# Substitutions in a minibinder against 8-oxo-dGTP diphosphatase

The target was 8-oxo-dGTP diphosphatase from Eubacteriales.

Target sequence: MHISVRGIVEKDDGIILIHRIKPREDGTLRDYFVVPGGKKEEGESNLETLNREIEEELGITVDVKEKLIEYDDQAYNDSIQIFYICTHKDGIIGTGNGPEMTNKNEYKGTFEPVVVKYEDLKNVNLVPEAIKDLLVERYEEIKNEKKL

Starting binder sequence: MRLYPYYDKDDRYRPIATVIVDEEGRLIRAKYYRRYRDEALKFIARIKRRYPNEEIEEVVNESQ

Modelled complex:
Amino acid sequence: MHISVRGIVEKDDGIILIHRIKPREDGTLRDYFVVPGGKKEEGESNLETLNREIEEELGITVDVKEKLIEYDDQAYNDSIQIFYICTHKDGIIGTGNGPEMTNKNEYKGTFEPVVVKYEDLKNVNLVPEAIKDLLVERYEEIKNEKKL
Amino acid sequence: MRLYPYYDKDDRYRPIATVIVDEEGRLIRAKYYRRYRDEALKFIARIKRRYPNEEIEEVVNESQ
């Protein structure tokens, strides 16, 4: 069983996501977005994992606001993903120094940190889809409050 | 909160149902597509057995 910790990093009018474009064996492209983060290492707390992975992938530090949800996929992928809402604190996005994100073969292909505006979340292929749905719902509430 | 996905046998990437429980194992929300209702209801029942005494808000997706 694997635990991964991921940070939904709010910045300006959006969140920081990782845009991945990976070739499949048949030559077609898999184009998707993921929340920054990675596997928890032995002896780490969830927040230690979060801070380490965010620094490695994005080159920044964050303030953690709250735990959003635990995505329990043990029955199918033997994994749990823990998602935190965060805000950008220090550093410049895109200055991370993780070799292929974790120095592991599973990160082949492109790895591009981007700020995706709240209004655009519904239009990007963010996985897992259940997490996309929660984030779209969360940030629609913010949009409605600003219109008032 | 904890979210449990349920996948169709032919698609491990897009769940056909999800169940959400809070950190105390209370307040369960279930969301599923109408065409998968029978499978989703069995899955929901399985999750309910882990969290007896909790009510589930069911959300049916009409777009699938």

All structures and outcomes here were predicted rather than measured, and real binding may differ.

## P5R and R12I

The first candidate combined P5R and R12I, and the predicted effect was strongly negative. In the starting binder, P5 on the first strand rested against target Y71 and D73, and loop residue R12 against target Y76. The candidate could not be placed reliably on the target. Arginine may have been too bulky for proline's place, though neither substitution was tested alone.

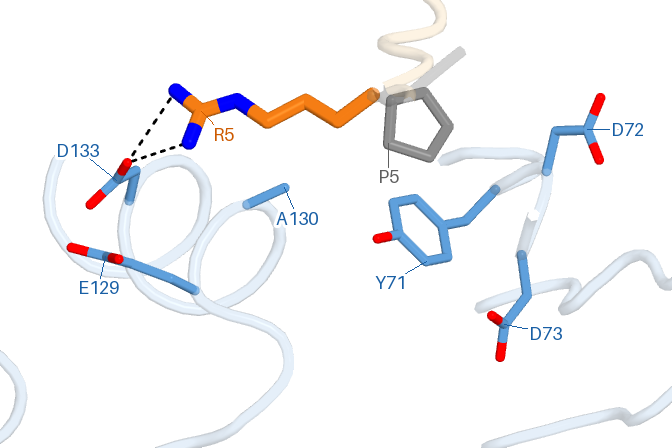
P5R near target Y71, D72 and D73, with the old side chain gray, the new one orange and target residues blue. Only one of the repeated predictions is pictured each time, with dashes for its possible hydrogen bonds; the text goes by what most predictions agree on, which may be fewer bonds.

## Y4F and E23Q

Y4F with E23Q had a neutral predicted effect. On the binder's first strand, phenylalanine lay against target D72 as tyrosine had, suggesting that the hydroxyl was dispensable. Binder loop position 23 made no lasting target contact either way.

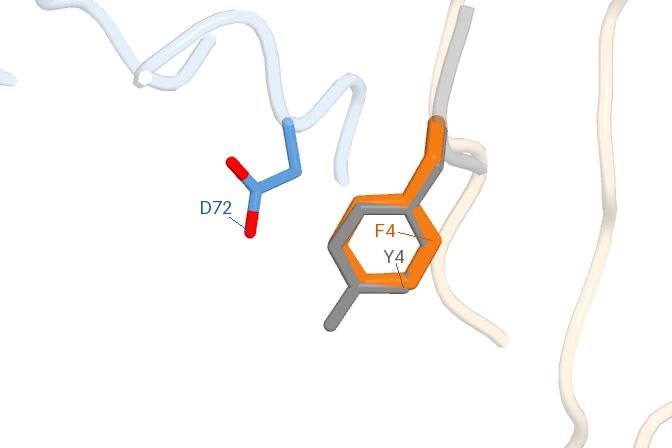
Y4F beside target D72.

## M1V and R2L

For M1V and R2L, the predicted effect was negative. Binder M1 had touched target I69 and formed a backbone hydrogen bond with E70, while binder R2 made salt bridges to target E70 and D72. The candidate's position was uncertain, but leucine cannot pair with these acidic residues, a plausible cost.

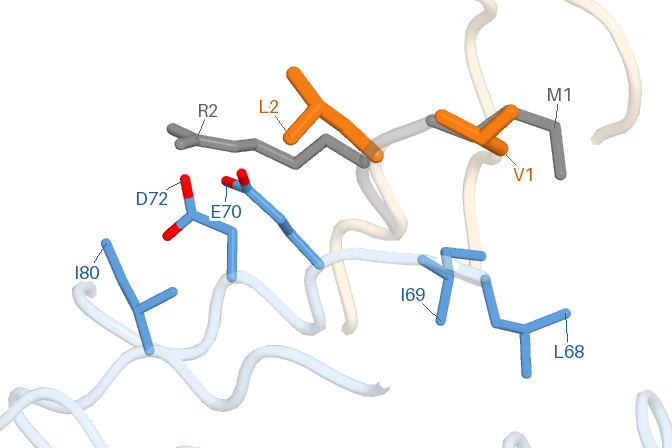
M1V and R2L near target I69, E70 and D72.

## Y4F and Y13G

Pairing Y4F with Y13G had a strongly negative predicted effect, and no dependable complex emerged. Binder Y13 had only grazed target R30. Because Y4F had been tolerated earlier, suspicion fell on glycine, which may have made the loop too flexible.

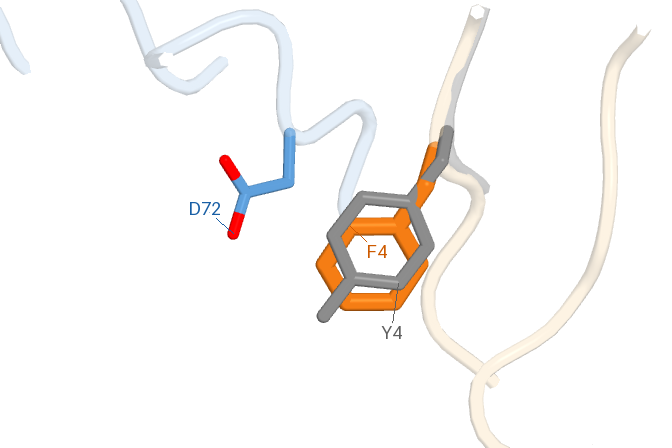
Y4F next to target D72.

## Y4F, E39R and N53D

Together, Y4F, E39R and N53D left the prediction essentially unchanged. Binder F4 kept the contact with target D72, while helix position 39 and loop position 53 had no steady partner before or after. Binder R12 lost its packing against target Y76 without evident cost.

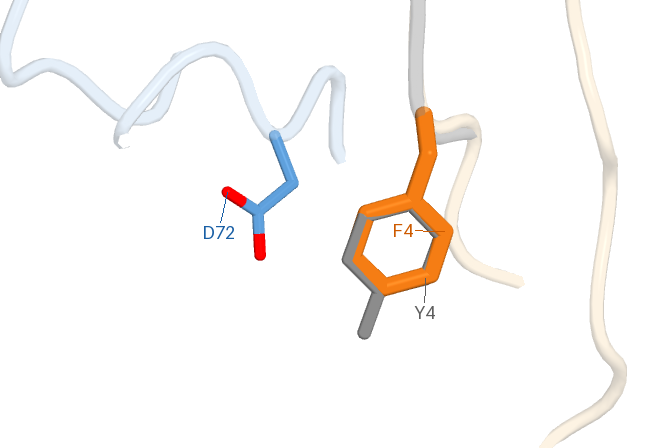
Y4F and target D72.

## R29A and K31L

The predicted effect of R29A with K31L was strongly negative. On the binder's third strand, R29 and K31 had formed salt bridges to target E137 and D133, respectively. Removing both positive charges facing this acidic helix may explain why the candidate found no convincing placement.

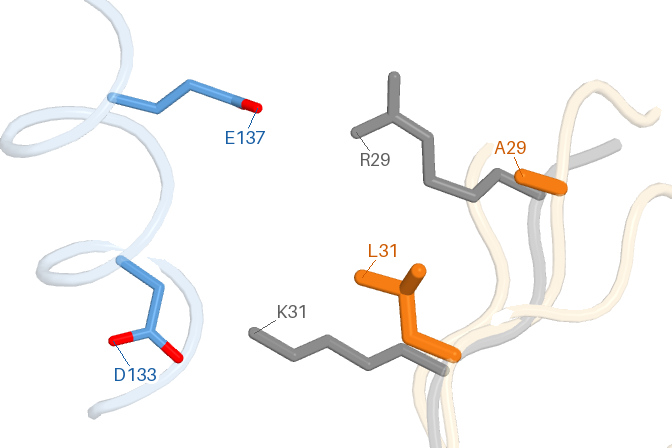
R29A and K31L, overlaid on the earlier design's pose, near target D133 and E137.

## P5L and T18I

P5L and T18I also had a strongly negative predicted effect, leaving the binding arrangement unresolved. Binder P5 had sat against target Y71 and D73, whereas T18, on the binder's second strand, only brushed target A130. Another setback involving position 5 suggested a need for proline's compact, rigid ring, although T18I could have contributed.

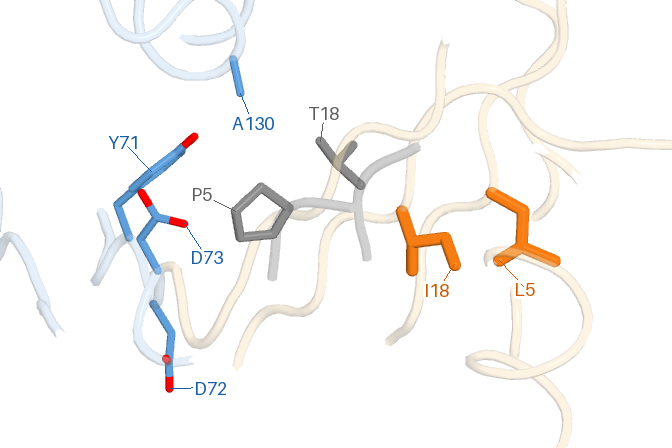
P5L and T18I, overlaid on the earlier design's pose, near target Y71, D73 and A130.

## M1R, Y6N and I20Y

With M1R, Y6N and I20Y, the predicted effect was negative. Binder R1 and Y20 preserved packing against target I69. New hydrogen bonds joined binder R1 to the backbone of target L68, and binder N6 and R12 to target Y76. However, binder R2 stopped packing against target D72, and binder Y7 lost its backbone hydrogen bond to target Y76. The losses may have outweighed the gains.

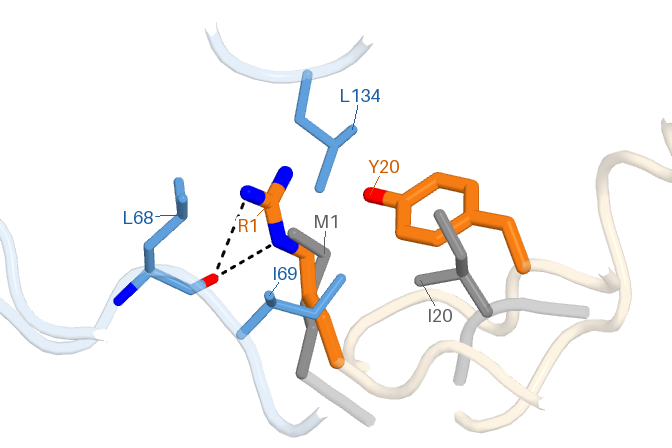
M1R and I20Y near target L68, I69 and L134.

## Y4F and R12E

Combining Y4F with R12E had a positive predicted effect. Binder F4 still lay against target D72, while E12 gave up arginine's contact with target Y76 and gained no steady replacement, so the contacts did not explain the improvement. This candidate replaced the start as the best design so far, and both substitutions were carried forward.

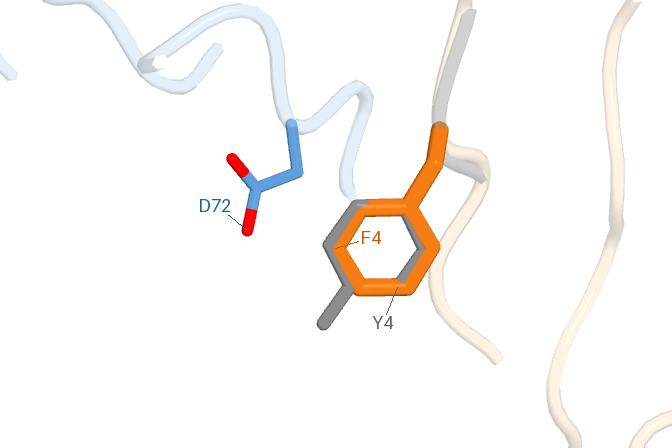
Y4F alongside target D72.

## R2Y, R29V and K31T

Against the new best design, R2Y, R29V and K31T had a strongly negative predicted effect. They removed the charges that had paired with target E70, D72, E137 and D133, and no trustworthy complex was obtained. Uncharged side chains probably complemented this acidic surface poorly.

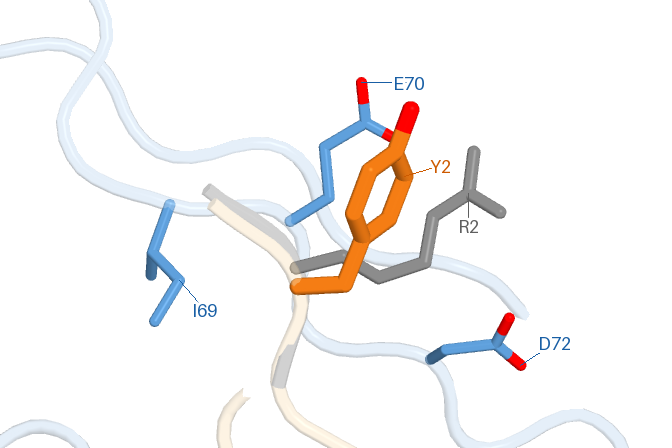
R2Y near target I69, E70 and D72.

## Y6L and K9P

The predicted effect was negative for Y6L with K9P. Binder position 6 only skimmed target Y76 with either side chain, and loop position 9 never held a steady contact. The contacts offered no explanation, though proline may have strained the loop.

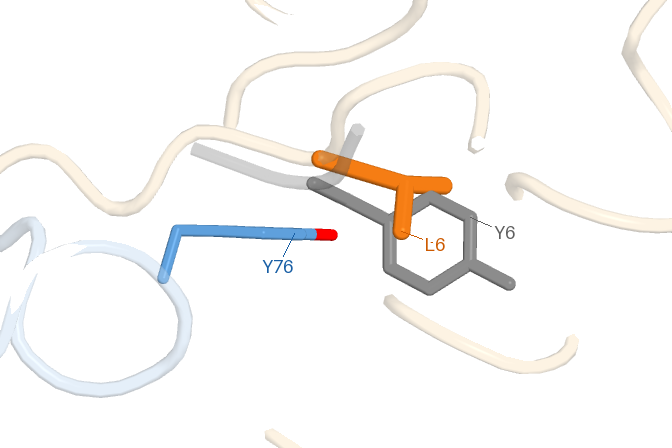
Y6L beside target Y76.

## T18S and E39R

T18S and E39R produced a negative predicted effect. Serine, like threonine, scarcely reached target A130, and binder position 39 remained unengaged. Binder R14 lost the packing against target E129 that it had in the best design so far, but whether this mattered was unclear.

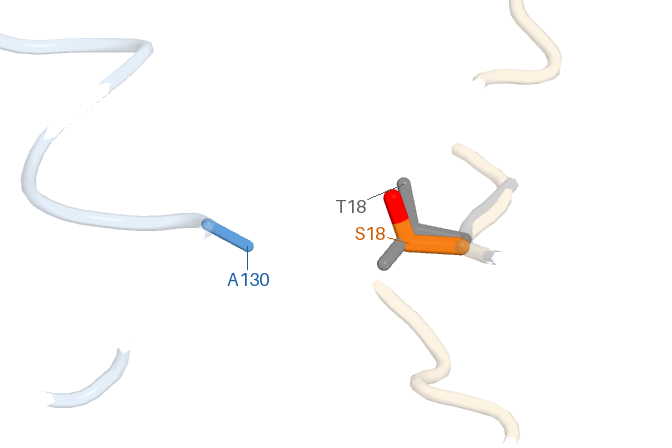
T18S beside target A130.

## A30L, K31G and K42A

The candidate carrying A30L, K31G and K42A was about neutral in predicted effect and was not kept. Binder positions 30 and 42 had no stable target contacts before or after. Glycine removed the salt bridge to target D133, and binder R14 again lost target E129. Possibly in compensation, binder Y33 formed a hydrogen bond to target D133 and leaned on E129, while binder R2 added packing against target E70.

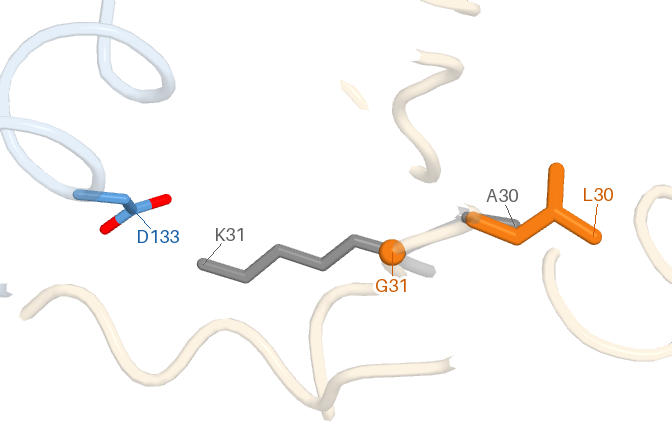
K31G and A30L with target D133.

## E12R, Y13D and I56F

For E12R, Y13D and I56F, the predicted effect was strongly positive. The restored binder R12 packed against target Y76 and hydrogen-bonded to its backbone. Where binder Y13 had lacked a steady partner, D13 made a salt bridge to target R30, touched V127 and formed a backbone hydrogen bond with E129. Binder Y7 and R14 gained hydrogen bonds to target D73 and N125, respectively, while binder loop position 56 stayed unengaged.

A short acidic side chain facing a target arginine plausibly anchored the loop, although no candidate isolated Y13D. All three substitutions were carried forward.

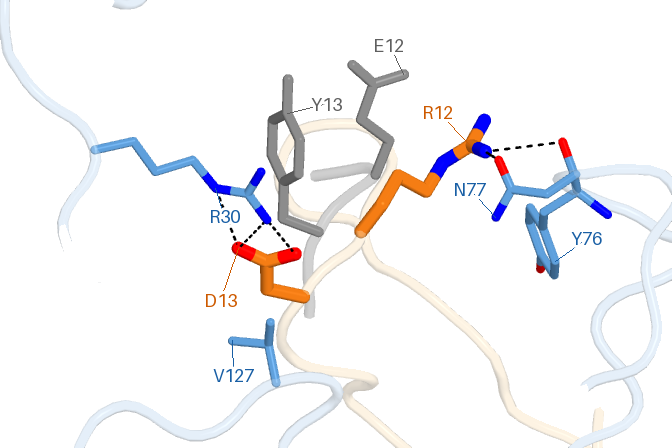
Y13D and E12R near target R30, Y76, N77 and V127.

## F4R and Y7K

Adding F4R and Y7K to that design had a strongly negative predicted effect. Binder F4 had rested on target D72, and binder Y7 had hydrogen-bonded to target Y71 and D73 while lying against D73 and Y76. The candidate had no reliable placement. Despite the nearby acids, positive charge apparently could not replace one or both aromatic rings.

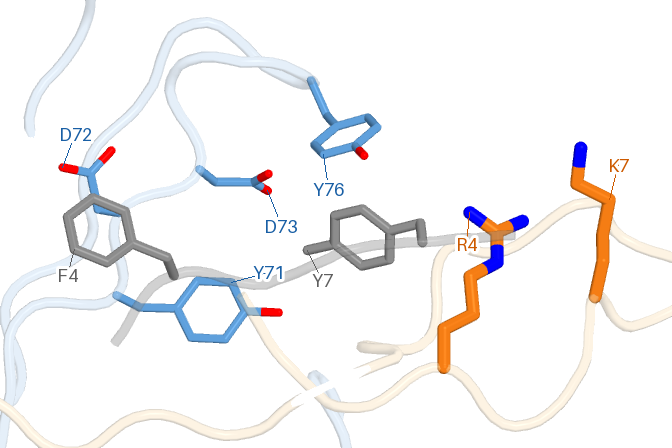
F4R and Y7K, overlaid on the earlier design's pose, near target Y71, D72, D73 and Y76.

## P5F and Y6L

P5F with Y6L gave a strongly negative predicted effect and an ill-defined complex. Binder Y6 had hardly met target Y76, but P5 had fitted against target Y71 and D73. Phenylalanine may have crowded that site, although Y6L had also appeared in an earlier negative candidate.

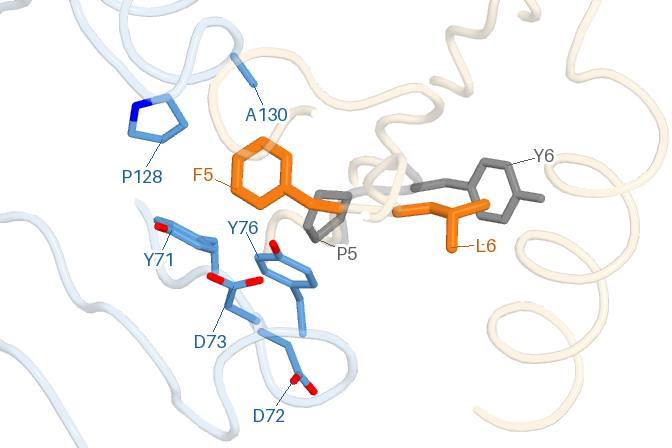
P5F and Y6L near target Y71, D73, Y76 and A130.

## The final design: Y4F, Y13D and I56F

The best design overall came from the E12R, Y13D and I56F candidate. With R12 restored, it differed from the start by Y4F, Y13D and I56F. Their combined predicted effect was strongly positive, and the interface was modelled with confidence.

Final binder sequence: MRLFPYYDKDDRDRPIATVIVDEEGRLIRAKYYRRYRDEALKFIARIKRRYPNEEFEEVVNESQ

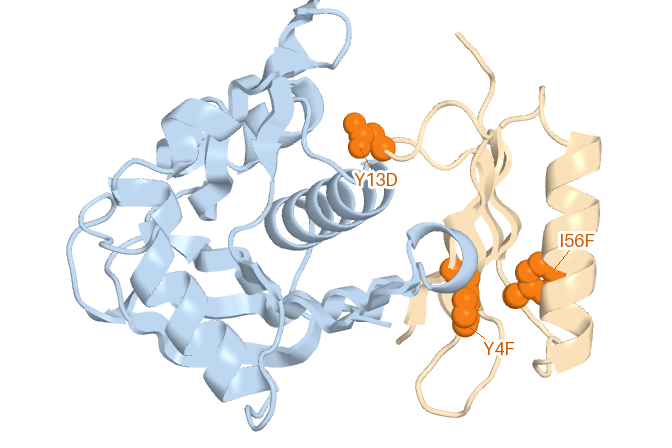
The final complex, with the target pale blue, the binder pale orange and side chains that differ from the start as orange spheres.

## What the predictions favored

The predictions favored a binder strand paired backbone to backbone with target E70 and D72. Hydrophobic binder residues M1, L3 and I20 covered target I69, and L3 also reached target Y71 and A130. The better designs kept an aromatic ring at binder position 4, proline at 5 and tyrosine at 7.

They also favored matched charges: binder R2 against target E70 and D72, and binder R29 and K31 against target E137 and D133, although K31 was dispensable in one combination. In the best design's loop, acidic D13 faced target R30, flanked by binder R12 and R14 contacting target Y76, N125 and E129.

Since every candidate combined substitutions, the warnings remained inferences. The predictions argued against bulky residues at binder position 5, lysine at 7, glycine at 13, and removing the positive charge at 2 or at both 29 and 31.